Mutations in an antibody Fv designed against HI_1450

The target was HI_1450, a putative double-stranded DNA mimic protein from Haemophilus influenzae.

Target sequence: MTTEIKKLDPDTAIDIAYDIFLEMAGENLDPADILLFNLQFEERGGVEFVETADDWEEEIGVLIDPEEYAEVWVGLVNEQDEMDDVFAKFLISHREEDREFHVIWKK

Starting Fv, numbered sequentially along each chain: VH: EVQLVQSGAEVKKPGESLKISCKGSGYAFIFGWIGWVRQMPGKGLEWMGIIQPPRSKTRYSPSFQGQVTISADKSITTAYLQWSSLKASDTAMYYCARIHLYIPSENQHWGQGTLVTVSS VL: DIVMTQTPLSSPVTLGQPASISCRSSQSLVDSIGNTYLYWLQQRPGQPPRLLIYEASKRASGVPDRFSGSGAGTDFTLKISRVEAEDVGVYYCMQTLEYPITFGGGTKVEIK

The predicted pose of the binder on its target:
């Protein structure tokens, strides 16, 4: 039985994606590249809620139940309103009682 | 290397306004959360509020809401803490810090501090 | 708000002896997949705070291995295995699980 998914506020999803981007990029990025990224994101940034897929086992080391989680994608949206560059993925629980999201990102 | 450089010490009188700054170098300022932390003489650390400069999104700790203004100018990679009317109880050391808010991380940087003294 | 309670308030320690600092939170700092939103900071006299430990037990880069963190849920401990003169200062726990970000009251480590 699928429980009702609790949607994360899009502004919060974007905030999480900024943290993930900085964590993945580390201290090696040129300030100019960071500014360019921010300008692109201000123009074309988007948030998409996607049902959980089985392939998260590689990232988190356990097989997840796809009915208990949904994924959030944050990235760039093309002219057809389709997300074609994903900067961050993370999971949220289908139950809403507490802070119940896990921040998992691609290496 | 990420560095946060704060404006110099201030000596002010009650009722005066003040705006202190925290200038970031490197990538961290543009995409990080810049927070302000108060340390009253001989006391512990208190988180005042945070700002995400690219989106100008601010959050205040409840006891500081309405007491100060946090702002940023991303074109010069600088965050600000501002009082419209200082009180003697505002005498403290003020630190800026860059942190991740939503993921646990060792990516954390602190400014050198700005001493603010408010006395008649 | 999550209340962070540190003990002891002051920890005078003989040089070369261990120190142990406790931090208790008013609610669990661990999320549903085991991430822990607990940090330990060191503030030497006259200096800004410095990160020592993140995720309760992970040492930040450049932190000596005499510093170790442990704990889960609501109870956390920072240990210094052999206190050196440079370890004098005040140590704070800090949580980022939910806003507002809050600190413990601090523990002063001194050499006797």
């Amino acid at each position: 039985m699928t429980t009702e998914i609790k949607k994360l506020d899009p502004d919060t999803a974007i905030d999480i994606a900024y943290d993930i981007f900085l964590e993945m990029a580390g201290e090696n990025l040129d300030p100019a590249d960071i500014l360019l990224f921010n300008l692109q994101f201000e123009e074309r940034g988007g948030v998409e809620f996607v049902e959980t897929a089985d392939d998260w086992e590689e990232e988190i080391g356990v097989l997840i139940d796809p009915e208990e989680y949904a994924e959030v994608w944050v990235g760039l949206v093309n002219e057809q309103d389709e997300m074609d560059d994903v900067f961050a993925k993370f999971l949220i629980s289908h139950r809403e009682e507490d802070r119940e999201f896990h921040v998992i990102w691609k290496k | 290397e990420v560095q946060l450089v704060q404006s110099g010490a201030e000596v002010k009188k009650p009722g005066e306004s003040l705006k202190i700054s925290c200038k970031g170098s490197g990538y961290a300022f543009i995409f990080g959360w810049i927070g302000w932390v108060r340390q009253m003489p001989g006391k512990g650390l208190e988180w005042m509020g945070i700002i995400q400069p690219p989106r100008s999104k601010t959050r205040y700790s409840p006891s500081f809401q309405g007491q100060v203004t946090i702002s940023a100018d991303k074109s010069i990679t600088t965050a600000y803490l501002q009082w419209s009317s200082l009180k003697a109880s505002d005498t403290a050391m003020y630190y800026c810090a860059r942190i991740h808010l939503y993921i646990p991380s060792e990516n954390q940087h602190w400014g050198q501090g700005t001493l603010v003294t408010v006395s008649s | 708000d999550i209340v962070m309670t540190q003990t002891p308030l002051s920890s005078p320690v003989t040089l070369g002896q261990p120190a142990s600092i406790s931090c208790r939170s008013s609610q669990s700092l661990v999320d549903s997949i085991g991430n822990t939103y607990l940090y330990w900071l060191q503030q030497r006299p006259g200096q800004p705070p410095r990160l020592l430990i993140y995720e309760a037990s992970k040492r930040a880069s450049g932190v000596p291995d005499r510093f170790s963190g442990s704990g889960a849920g609501t109870d956390f401990t920072l240990k210094i295995s052999r206190v050196e003169a440079e370890d004098v200062g005040v140590y704070y726990c800090m949580q980022t699980l939910e806003y507002p970000i809050t600190f413990g009251g601090g523990t002063k480590v001194e050499i006797k």

All structures and effects on binding were computed rather than measured, and may be in error.

Heavy Y102→P was expected to reduce affinity greatly. In CDR-H3, the tyrosine had lain against target T12, D15, I16 and D19, with a hydrogen bond from its backbone to D19. The proline variant could not be placed reliably on the target. Proline lacks both the aromatic ring and a backbone NH, so it probably disrupted packing and hydrogen bonding together.

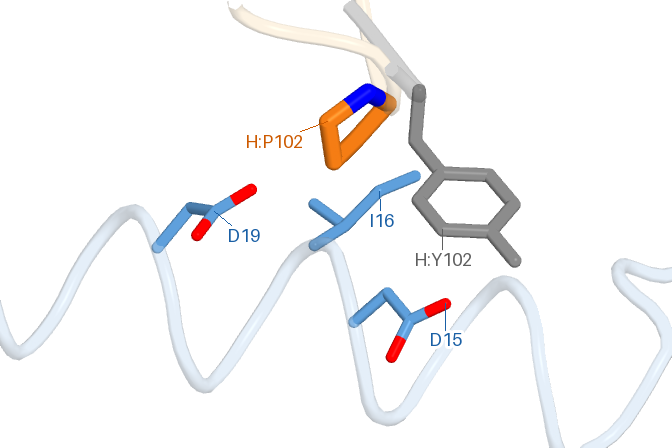
Heavy Y102→P near target D15, I16 and D19, with the old binder overlaid on the new pose (old side chain gray, new orange, target residues blue). Dashes in these pictures mark polar contacts in a single prediction; the text counts only contacts that most of the models share.

Heavy I103→V left predicted affinity essentially unchanged, and the starting design remained the incumbent. The shorter CDR-H3 side chain still met target D19 and E23 but exchanged I20 and W105 for K106. Heavy F31 also traded target Y18, F21 and F37 for G26 and E27, so gains and losses may have balanced.

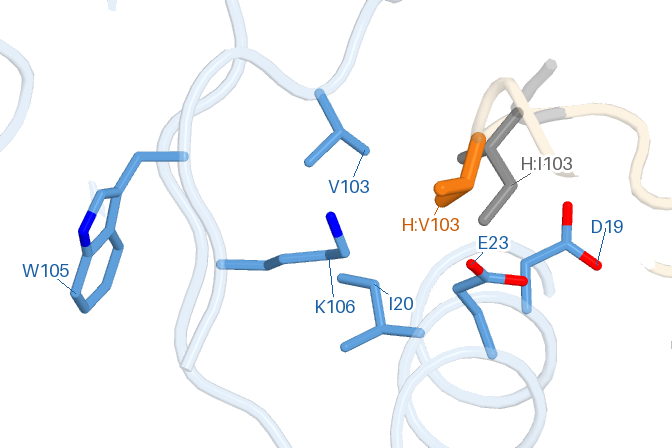
Heavy I103→V among target D19, I20, E23, W105 and K106.

A large reduction in affinity was expected from heavy N107→Y. This CDR-H3 asparagine had only grazed target E23, yet the tyrosine variant had no dependable binding pose. So faint a contact did not explain the loss, although the bulky ring may have crowded the loop.

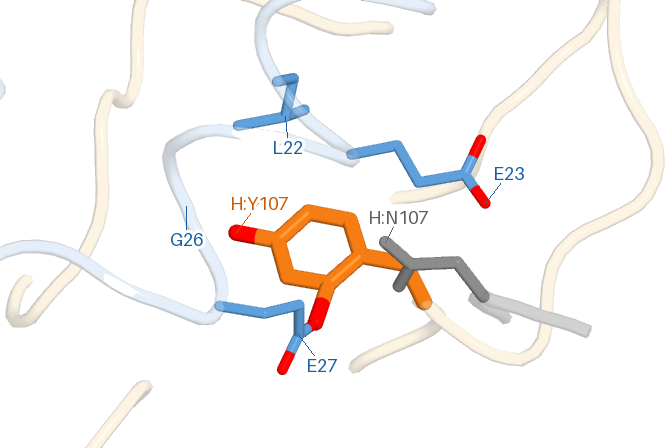
Heavy N107→Y beside target L22, E23, G26 and E27.

Heavy P54→H, in CDR-H2, was expected to enhance affinity, and this variant became the incumbent. Proline had simply rested against target Y18. Histidine kept that packing and added hydrogen bonds to target Y18 and N38, which a proline side chain cannot form. These plausibly outweighed the contacts that heavy F31 lost with target F21 and F37.

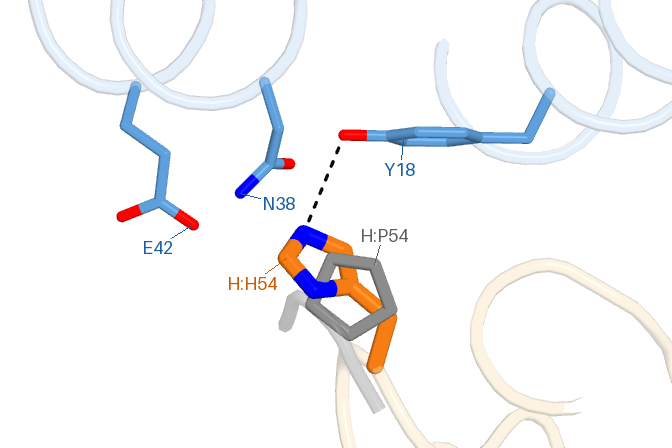
Heavy P54→H with target Y18, N38 and E42.

Light E98→Q was expected to reduce affinity and was not kept. Neither residue at this CDR-L3 position made a persistent contact with the target. Elsewhere, heavy I103 gained target F101, while heavy R55 and H100 lost packing against target Y18 and E23, respectively. The contacts offered no direct reason why removing the charge should matter.

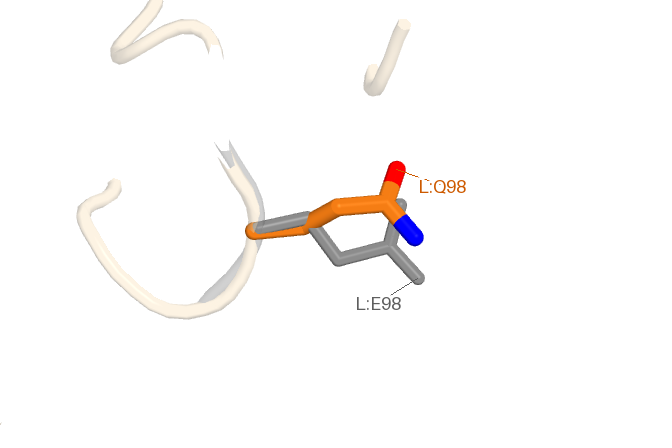
Light E98→Q, with the old binder overlaid on the new pose and no target residue near enough to draw.

Together, heavy H54→V and light Y37→F were expected to reduce affinity. Valine still touched target Y18 but gave up the hydrogen bonds to Y18 and N38. In CDR-L1, phenylalanine lay against target R99, whereas tyrosine had only brushed V103. The pose moved, and heavy H100 lost its hydrogen bond to target E23. The missing polar contacts were a plausible cause, but neither mutation was tested alone.

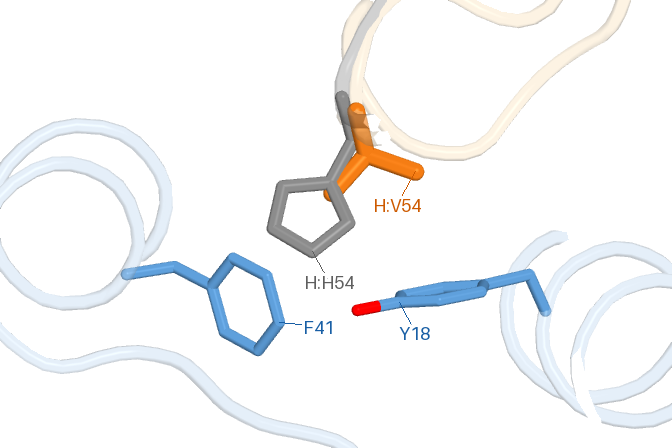
Heavy H54→V near target Y18 and F41, with the old binder overlaid on the new pose.

For light N35→Y, in CDR-L1, the expectation was reduced affinity. The asparagine had scarcely reached target I104, and the tyrosine settled against target F101. However, the Fv repositioned, and among other changes heavy Y27, F31 and R55 lost their respective contacts with target I34, L22 and Y18. The new aromatic contact apparently did not compensate for the rearrangement.

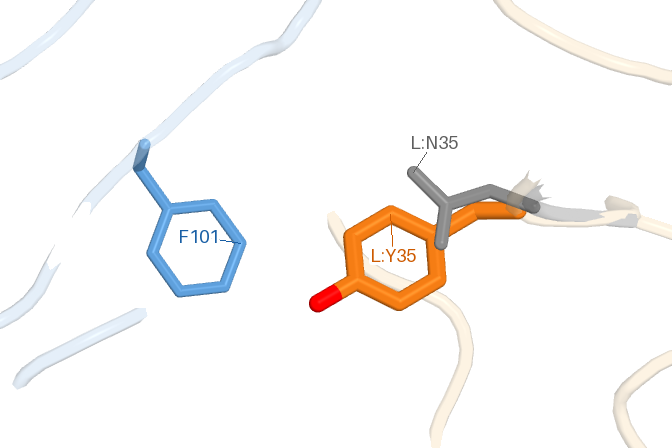
Light N35→Y beside target F101, with the old binder overlaid on the new pose.

The variant combining heavy A28→F with light Y37→W was expected to enhance affinity, and both mutations were carried forward. In CDR-H1, alanine had made only marginal contact with target L22, whereas phenylalanine reached a hydrophobic patch formed by target A25, L29, I34 and F37. The light-chain tryptophan replaced a faint contact with target V103 by packing against R99, a common pairing of aromatic ring and arginine. The pose also shifted, allowing the backbones of heavy E1 and G26 to hydrogen-bond with target N28. Greater burial of nonpolar surface probably helped, but the gain could not be assigned to either mutation.

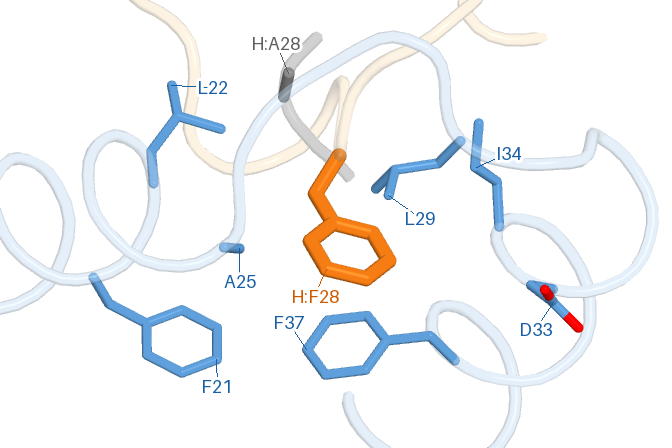
Heavy A28→F among target F21, A25, L29, I34 and F37, with the old binder overlaid on the new pose.

Against this new incumbent, heavy H100→R was expected to reduce affinity sharply. The CDR-H3 histidine had fitted against target D19, L22 and E23, hydrogen-bonding to E23 and to both the side chain and backbone of D19. Arginine formed salt bridges with target E23 and E27 but lost the bonds to D19. As the pose moved, heavy G26 lost its backbone bond to target N28, and heavy F28 parted from target A25. Fit seemed to matter more here than complementary charge, even on an acidic surface.

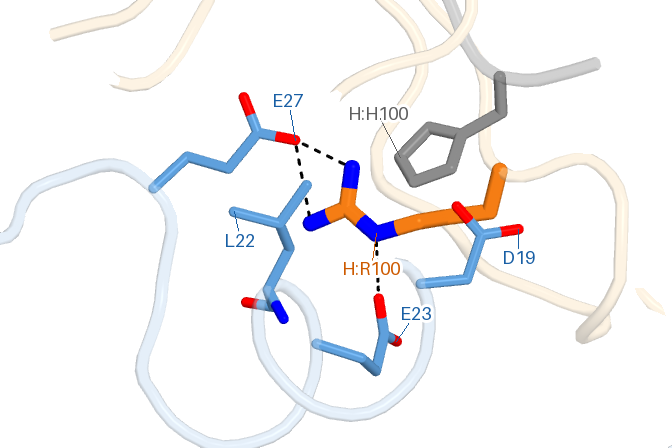
Heavy H100→R with target D19, L22, E23 and E27.

Pairing heavy Q52→L with heavy H100→R was also expected to reduce affinity, though less severely. In CDR-H2, glutamine had skimmed target Y18, and leucine made similarly slight contact with D15 and Y18. Arginine again bridged to target E23 and E27 without restoring the hydrogen bonds to D19. Leucine appeared to soften the penalty, for reasons its own contacts did not reveal.

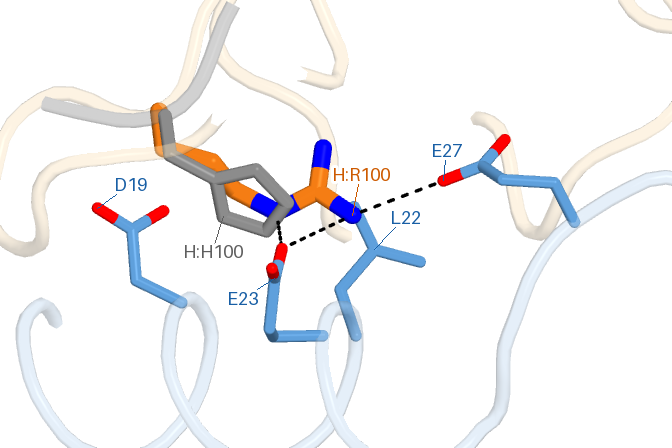
Heavy H100→R in the paired variant, near target D19, L22, E23 and E27.

Heavy G26→V and heavy F31→V, both in CDR-H1, were jointly expected to reduce affinity by a wide margin. The glycine had made backbone-to-backbone hydrogen bonds with target N28 and L29, and its replacement instead touched target P31. Heavy F31 had contacted target Y18, F21, L22, F37 and F41, whereas V31 met Y18, L22 and I34. In the altered pose, heavy F28 also lost target A25 and L29. This variant alone could not show which mutation was responsible.

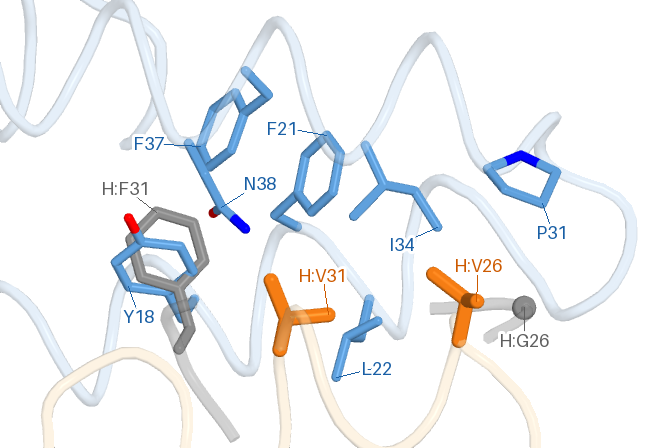
Heavy G26→V and F31→V with target Y18, F21, L22, P31, I34 and F37.

On its own, heavy F31→V was expected to enhance affinity slightly, and the variant became the incumbent. Valine retained target Y18, F37 and F41 while releasing F21 and L22, and neighbouring heavy I30 gained target F37. The smaller side chain may have let the loop settle, although heavy H100 and H109 lost hydrogen bonds to target E23 and E27, respectively. The result implicated heavy G26→V in the preceding loss, perhaps because glycine's flexibility permitted the backbone pairing.

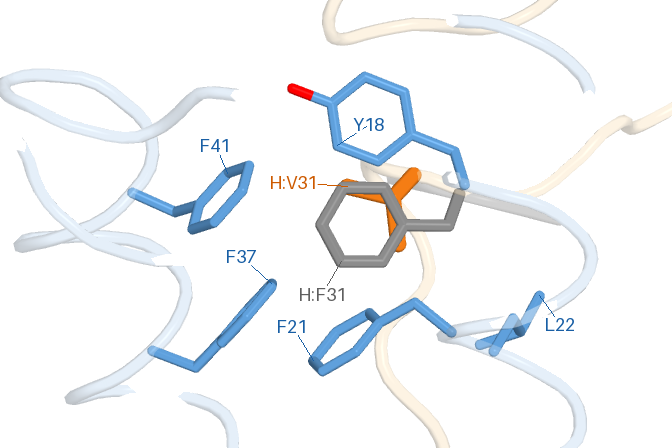
Heavy F31→V among target Y18, F21, L22, F37 and F41.

Heavy V31→L with heavy I103→N was expected to reduce affinity greatly. Valine had sat against target Y18, F37 and F41, and isoleucine against target D19, I20, E23 and F101, but no trustworthy pose emerged for the variant. Asparagine may have removed useful nonpolar packing, or leucine may have fitted poorly among the aromatic rings. The effects could not be separated.

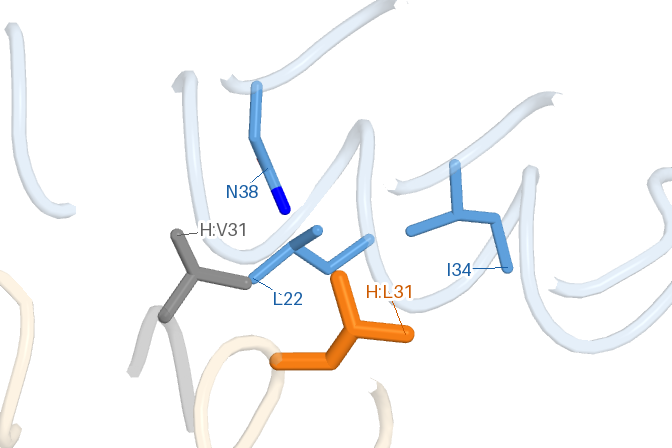
Heavy V31→L near target L22, I34 and N38, with the old binder overlaid on the new pose.

With heavy H54→S, a steep reduction in affinity was expected. In the incumbent, histidine hydrogen-bonded to target Y18 and lay against Y18 and F41, whereas the serine variant's placement was uncertain. Proline and valine had offered packing without side-chain hydrogen bonds, and serine offered a hydroxyl with little reach or surface, suggesting that this site benefited from histidine's combination of size and polarity.

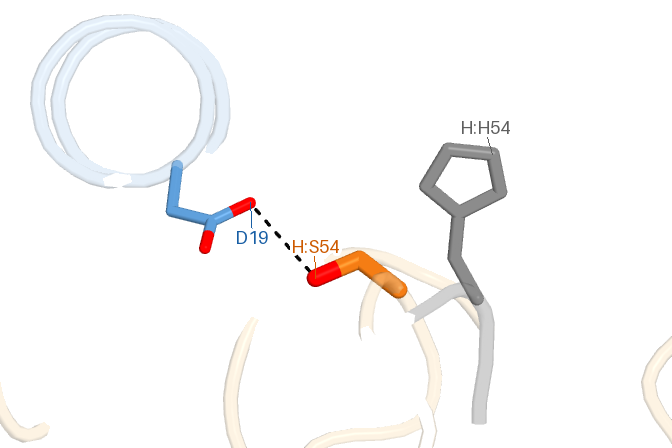
Heavy H54→S with target D19, with the old binder overlaid on the new pose.

The best design overall carried heavy A28→F, F31→V and P54→H, together with light Y37→W. This combination was expected to enhance affinity greatly over the start, although its interface was modelled with only moderate confidence.

Final Fv: VH: EVQLVQSGAEVKKPGESLKISCKGSGYFFIVGWIGWVRQMPGKGLEWMGIIQPHRSKTRYSPSFQGQVTISADKSITTAYLQWSSLKASDTAMYYCARIHLYIPSENQHWGQGTLVTVSS VL: DIVMTQTPLSSPVTLGQPASISCRSSQSLVDSIGNTWLYWLQQRPGQPPRLLIYEASKRASGVPDRFSGSGAGTDFTLKISRVEAEDVGVYYCMQTLEYPITFGGGTKVEIK

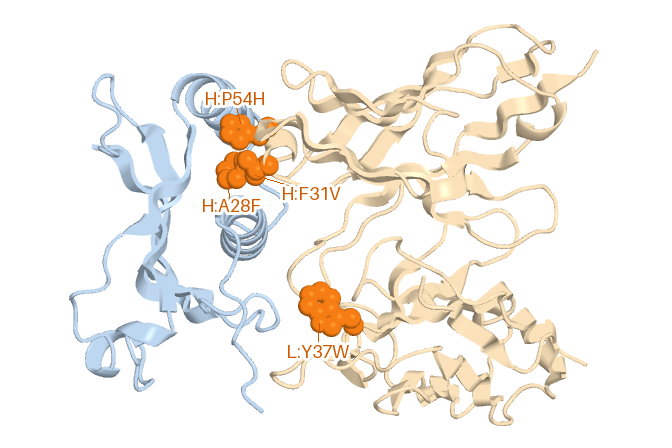
The final complex, with the target pale blue, the binder pale orange and side chains differing from the start as orange spheres.

Taken together, the predictions favored an interface carried mainly by the heavy chain. On the target's hydrophobic surface, the preferred arrangement had an aromatic ring at heavy 28, a compact nonpolar residue (by a small margin) at heavy 31, and a hydrogen-bonding ring at heavy 54 beside target Y18. Glycine at heavy 26 paired with the target backbone. Light W37 covered target R99, though its contribution was never separated from that of heavy F28.

Along the target's acidic helix, the predictions favored histidine at heavy 100, tyrosine with its backbone bond to target D19 at heavy 102, and a branched nonpolar residue at heavy 103. Heavy R55 and K57 formed salt bridges with target D11 and D15, heavy K74 with target E42, and heavy R98 with target E27, but none was varied. The predictions disfavored proline at heavy 102, arginine at heavy 100, serine at heavy 54, tyrosine at heavy 107 or light 35, glutamine at light 98 and, probably, valine at heavy 26. New salt bridges or aromatic contacts were not enough in themselves, and seemed to help only when the surrounding hydrogen bonds and packing largely survived.